# Designing a minibinder for a bacterial peptidyl-prolyl cis-trans isomerase

A surface that mixes oily side chains with exposed backbone poses a double problem: a binder has to cover the carbon while replacing the hydrogen bonds that polar groups made with water. This site on a bacterial peptidyl-prolyl cis-trans isomerase offered such a mixture, spread mostly over strands and loops. All structures and outcomes here were computed, with no input from binding experiments.

Target sequence: MSNEGKKVRAHYRGTLDDGTQFDCSYDRGEPIEFVAGAGQMIKGFDAAVLDMAVGEKRTVHIPAAEAYGERSEDMILFFPADQVPDFEKIEVGMKLFLQGPGGMPVPVSVCEVTPEGVKLDANHELAGKDLNFDIELVEVLD

Starting binder: MEELFRRIMRQVRREYGLTPREARAVARRFYRLARRRLRIAGLLLSPRAAEEFYLFMGRLLAIKYFAEEEPEKLRLYARQ

Backbone model:
């Protein structure tokens, strides 16, 4: 029997292929609520809940292309050396903020240092990563 | 999704004080990149997470515009 179109409540734990946890509904103390099959969740997650029974647990694997996407060069910024405070101290892997003339600062990380400046990576931290979800269906609401 | 993208670009324009010319340049790049990522829109766990992802993208593209065209308007800070 399909849960399609029904409001469901589910717990989940999201991990990377190396086991690193990136998200967990259990840590927040409540399941998420959504309409099954309505496209509100990642397709693999949504599809899994369609045929789950209440109390069932299931693991799904989501390729990076269907998750946060592959890493993109469009998200790499160049920042000139003469505008970097303490440029000589900048190292690959450093976490920095890039501030415009207003608005929220953008978190970036240093991915390359050359005499001309630095390349800053603003890709989502999960870009290029496959995701694994352990899903527990808690409740189906008619 | 087009309504979400328009809302995001209005917020980015407001946040960074973009002139109409700057806003058009940023928006053009945002819509192109966001549409390339459209097949992954259903990959987010919630509407809120989707909005946060695309808002971050819009902010980044505004910053990238400044880095390319008006780098003197940018400041770089170490994370504390």
């Amino acid at each position: 029997m399909s849960n399609e179109g029904k409001k469901v409540r589910a717990h989940y734990r999201g991990t990377l292929d190396d086991g690193t946890q990136f998200d967990c509904s259990y840590d927040r103390g409540e399941p998420i609520e959504f309409v099954a099959g309505a496209g509100q969740m990642i397709k693999g997650f949504d599809a899994a809940v369609l045929d789950m029974a209440v109390g069932e647990k299931r693991t799904v694997h989501i390729p990076a292309a269907e998750a946060y996407g592959e890493r993109s060069e469009d998200m790499i910024l160049f920042f000139p050396a003469d505008q970097v405070p303490d440029f000589e101290k900048i190292e690959v892997g450093m976490k920095l903020f890039l501030q415009g003339p207003g608005g929220m600062p953008v978190p970036v990380s240093v991915c390359e240092v050359t005499p001309e400046g630095v390349k800053l990576d603003a890709n989502h931290e999960l870009a290029g990563k496959d995701l694994n979800f352990d899903i527990e269906l808690v409740e189906v609401l008619d | 999704m087009e309504e979400l993208f328009r809302r995001i670009m209005r917020q980015v324009r407001r946040e960074y004080g973009l002139t109409p010319r700057e806003a058009r340049a940023v928006a053009r790049r945002f819509y192109r990149l966001a549409r390339r990522r459209l097949r992954i829109a259903g990959l987010l766990l919630s509407p809120r997470a989707a909005e946060e992802f695309y808002l971050f993208m819009g902010r980044l593209l505004a910053i990238k515009y400044f880095a390319e065209e008006e780098p003197e308007k940018l400041r770089l800070y170490a994370r504390q």

The 80-residue minibinder met the target with three helices, their loops and a short strand. Each variant was built on, and compared with, the best design so far, called the template. Residues belong to the binder unless marked as the target's.

1. L76K had a negative predicted effect. In the binder's strand, L76 had nestled among target F79, V84, L96, L98 and L120. The lysine variant could not be placed reliably, probably because burying a charge in that hydrophobic pocket was costly.

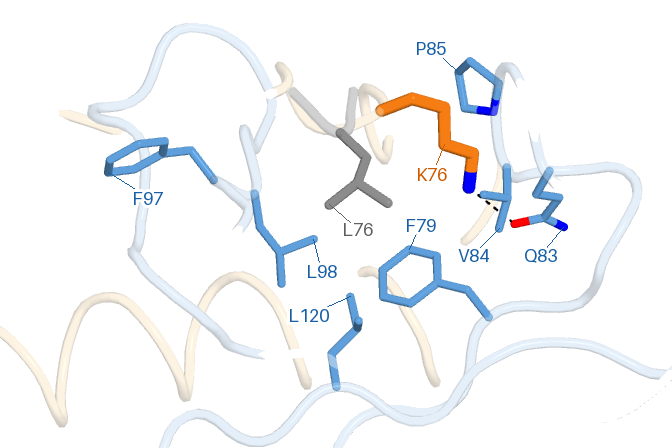
L76K near target F79, V84, L98 and L120, with the old side chain gray, the new one orange and target residues blue. Here and below, any dashes link polar atoms that lie close in one sampled model; the description keeps to bonds found in a majority of the models.

2. L60A with L74V produced a large positive predicted effect. In helix 3, L60 had pressed against target M75, L77 and A122, whereas alanine only grazed the surface. Loop residue V74 kept target F79 and added L98, while L61 gained target M75 and I40 gained target Y68. Smaller side chains may have let the binder settle closer, though neither mutation was tested alone. Both entered the template.

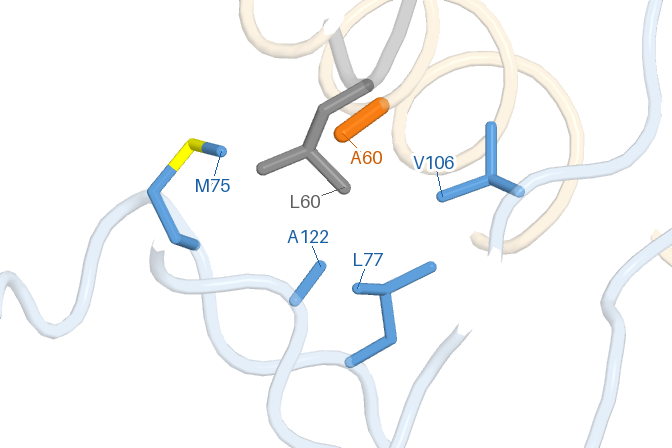
L60A beside target M75, L77, V106 and A122.

3. For E15K with L76K, the predicted effect was strongly negative. E15, in helix 1, had shared a backbone hydrogen bond with target G103, and L76 had occupied the hydrophobic pocket. No dependable binding pose emerged. Lysine at 76 was again a likely cause, but E15K may have contributed.

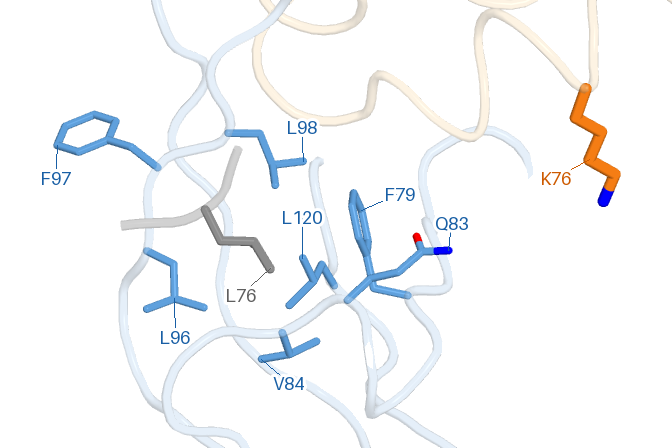
L76K, with the variant laid onto the earlier design's pose, near target V84, L96, L98 and L120.

4. Y77L was neutral in the prediction and was not kept. Leucine preserved the strand's backbone hydrogen bond to target F97 and its contact with target Q99, but no longer lay against the phenylalanine. The tyrosine ring thus seemed dispensable.

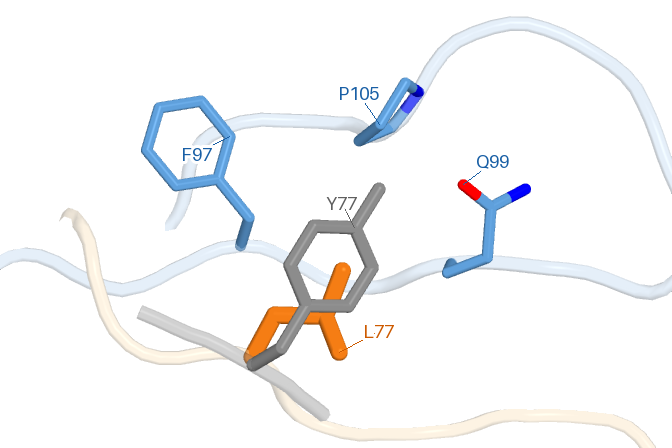
Y77L alongside target F97, Q99 and P105.

5. Combining A60L and F66Y in helix 3 gave a negative predicted effect. Leucine again met target M75, L77 and A122, while L61 lost target M75. Y66 rested on target P101 as phenylalanine had. Crowding at position 60 would fit both this result and variant 2, although the new hydroxyl at 66 could also have mattered.

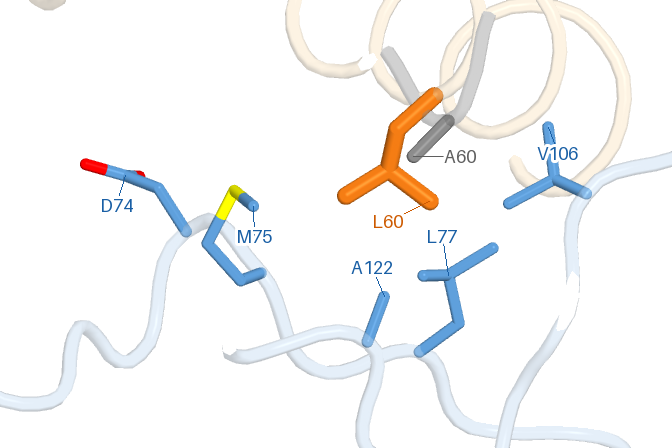
A60L among target M75, L77, V106 and A122.

6. The predicted effect of V74F with R79M was large and negative. Both loop positions touched more of the target: F74 added target Q99, G100 and P101, and M79 added target K95 and L96. Elsewhere, L43 and F56 lost contacts. Accommodating the bulky ring may have shifted the binder, but the mutations' separate roles were unresolved.

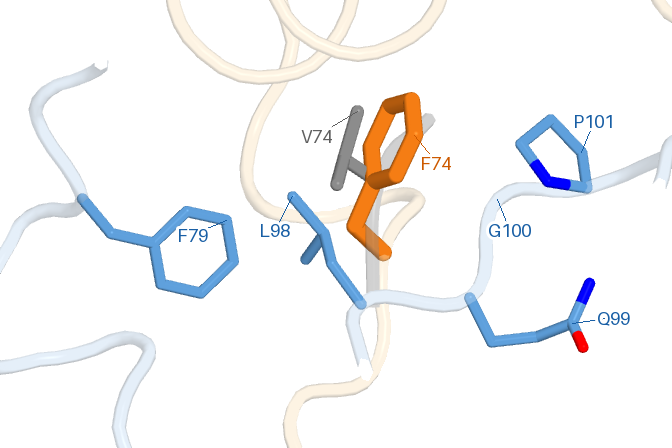
V74F near target F79, L98, Q99, G100 and P101.

7. F66M and K73F together were negative in the prediction. Both original residues had leaned on target P101. M66 still did, but F73, in the loop, only skimmed that region. Adding a hydrophobic ring apparently offered little where it found no snug seat.

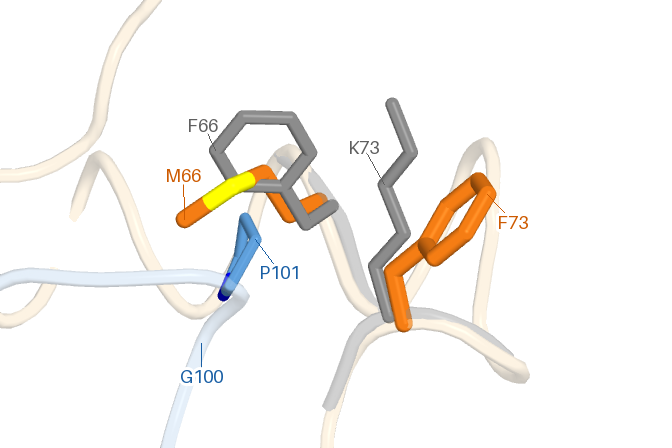
K73F and F66M beside target G100 and P101.

8. F56H had a positive predicted effect and joined the template. In helix 3, phenylalanine had touched target V106, P107 and A122. Histidine kept target P107, reached H124 and hydrogen-bonded to the target backbone at A122. A ring that could both pack and satisfy a polar group seemed better suited here. L43 lost its contacts with target M41 and I42, as in variants 4 to 7, so that loss alone was a poor guide to outcome.

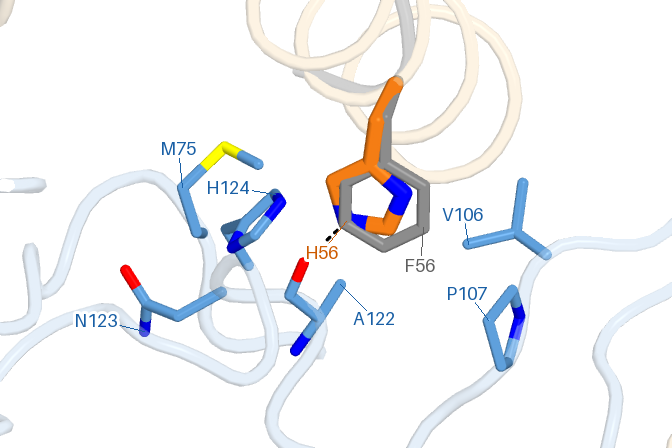
F56H among target V106, P107, A122 and H124.

9. R59V made essentially no predicted difference and was left out. This helix 3 position exchanged target M104 for V106, while E52 gained a hydrogen bond to target H124. The gains and losses may have balanced.

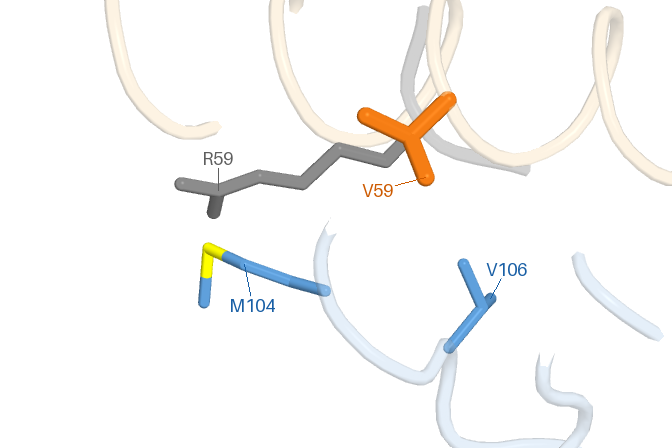
R59V next to target M104 and V106.

10. With L43P and L76V, the predicted effect was positive, and both were carried forward. Loop residue L43 had merely brushed target Q40. Proline lay against target G39, Q40 and M41 and formed a backbone hydrogen bond with target I42, while neighboring L45 gained target Y12, M41 and F45. V76 stayed in its pocket, trading target L120 for F79. Proline may have stiffened the loop in a useful shape, but valine's share was unknown.

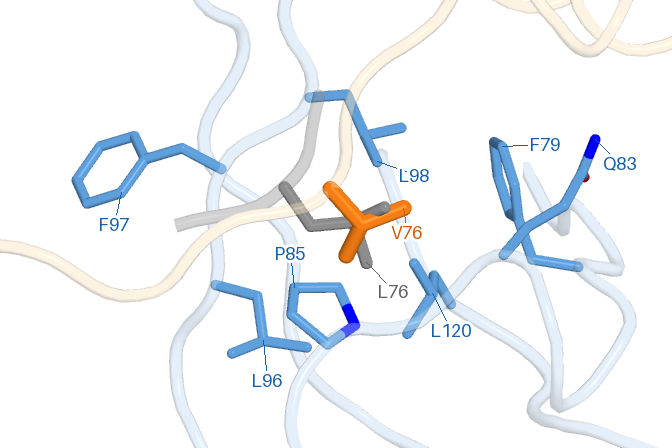
L76V among target F79, L96, L98 and L120.

11. L44P plus L45P had a negative predicted effect. In the same loop, P44 kept target Y68 but lost I42. P45 touched target I42, Y68 and F133, giving up the leucine's contacts with target Y12, M41 and F45. Proline was perhaps too short for this aromatic pocket, or too restrictive for the backbone.

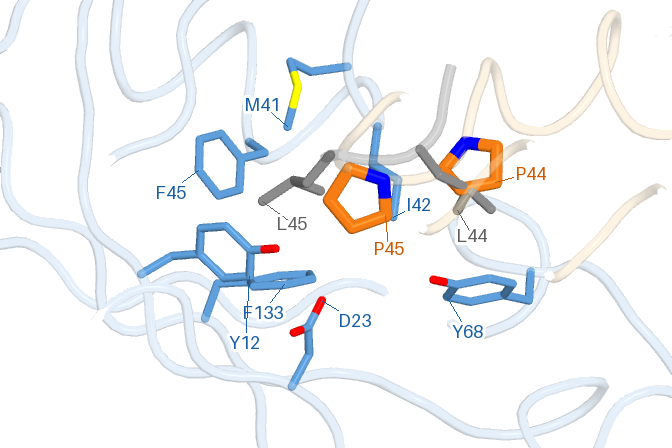
L44P and L45P near target Y12, F45, Y68 and F133.

12. R32K was positive in the prediction and became part of the template. In helix 2, arginine had formed a salt bridge with target D74, whereas lysine made no lasting contact with the target. The contacts did not explain the improvement.

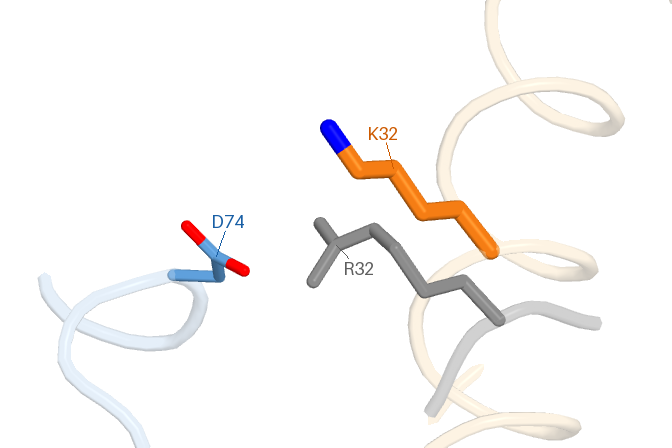
R32K and target D74.

13. For R75H, the predicted effect was negative. The strand's backbone hydrogen bond to target Q99 survived, and Y77 even gained contact with that glutamine. The preference for arginine therefore had no clear explanation at the interface.

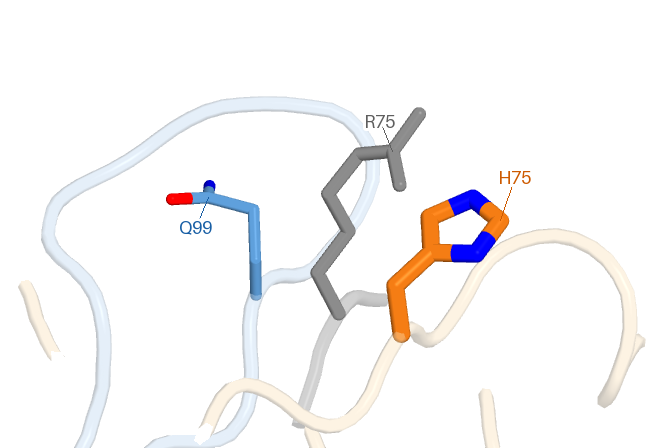
R75H beside target Q99.

14. I63V left the prediction about level, so the template kept isoleucine. In helix 3, valine retained target L98 and also touched target V106. Either branched hydrophobic side chain appeared adequate for this patch.

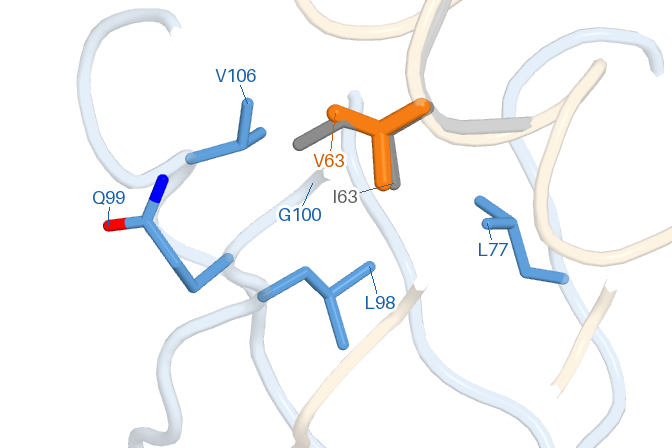
I63V near target L77, L98 and V106.

15. A negative predicted effect followed H56K with Y77V. K56 hydrogen-bonded to the target backbone at P107, A122 and N123, but lost histidine's contact with target H124, and E52 lost its bond to that residue too. V77 retained only the backbone pairing with target F97. Extra hydrogen bonds from a flexible lysine apparently could not offset what the pair gave up.

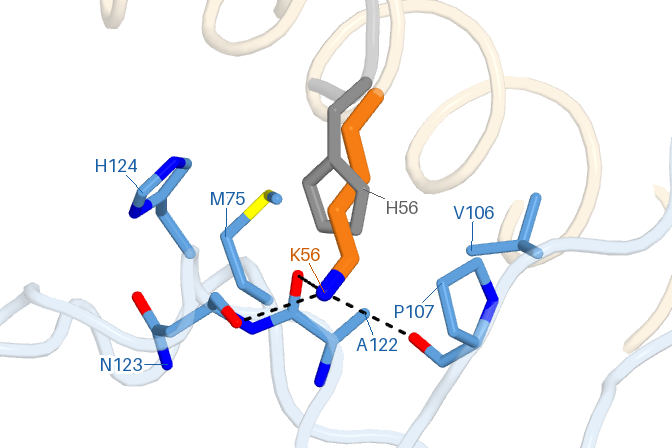
H56K among target P107, A122, N123 and H124.

16. Y16R with L45M had a neutral predicted effect, and neither was adopted. In helix 1, R16 kept the hydrogen bond to the target backbone at M104 and added another at G102, while losing target G100 and P101. M45 touched the same pocket residues as leucine, suggesting that a similarly sized hydrophobic chain could serve.

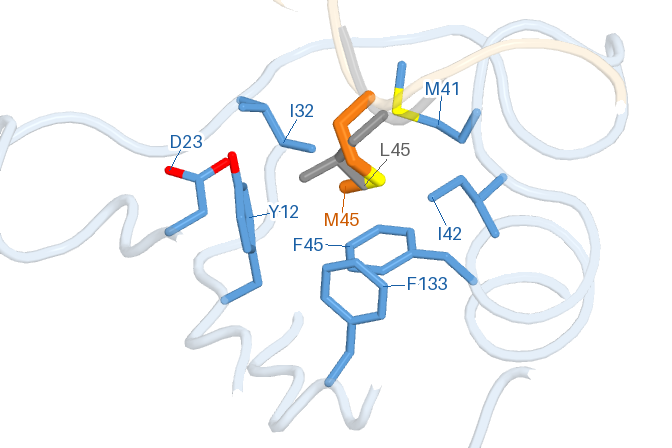
L45M among target Y12, M41, I42, F45 and F133.

17. The predicted effect of P43Y was negative. Proline had rested against target Q40 and M41. Tyrosine made a backbone hydrogen bond with target I42 but lost the methionine contact. That loss, or a looser loop without proline, may have been responsible.

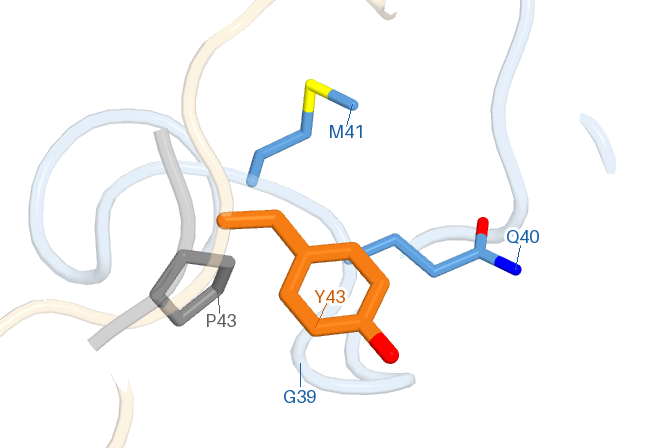
P43Y beside target G39, Q40 and M41.

The best design was variant 12, carrying R32K, L43P, F56H, L60A, L74V and L76V. Their combined predicted effect over the start was large and positive, and the interface was modelled with confidence.

Final binder: MEELFRRIMRQVRREYGLTPREARAVARRFYKLARRRLRIAGPLLSPRAAEEFYLHMGRALAIKYFAEEEPEKVRVYARQ

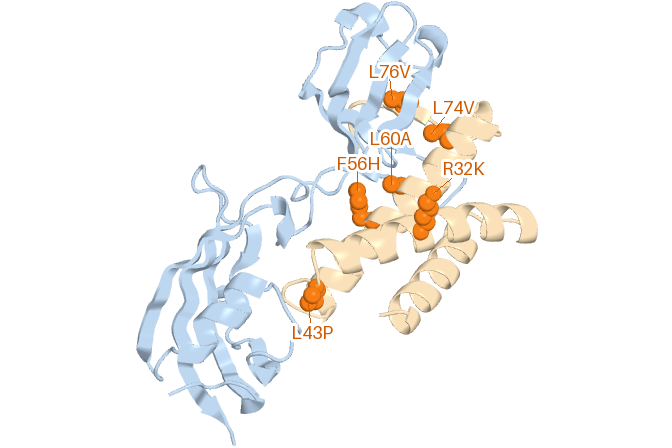
The final complex, with the target pale blue, the binder pale orange and side chains that differ from the start as orange spheres.

The predictions favored hydrophobic anchors supported by backbone hydrogen bonds. In the binder's loop, that meant proline at 43, L44 against target Y68, and leucine or perhaps methionine at 45 in the aromatic pocket. In the strand, positions 75 and 77 paired with the target backbone at Q99 and F97, flanking a valine or leucine at 76. Arginine was preferred to histidine at 75, while 77 accepted tyrosine or leucine.

Along helix 3, the predictions favored histidine at 56 and a branched hydrophobic residue at 63, with small side chains at 60 and loop position 74 favored as a pair. Lysine was preferred at 32 for unclear reasons. The clearest thing to avoid was lysine in the pocket at 76. The predictions also argued against tyrosine at 43 and, from paired mutations only, against bulk at 60 or 74 and prolines at 44 and 45.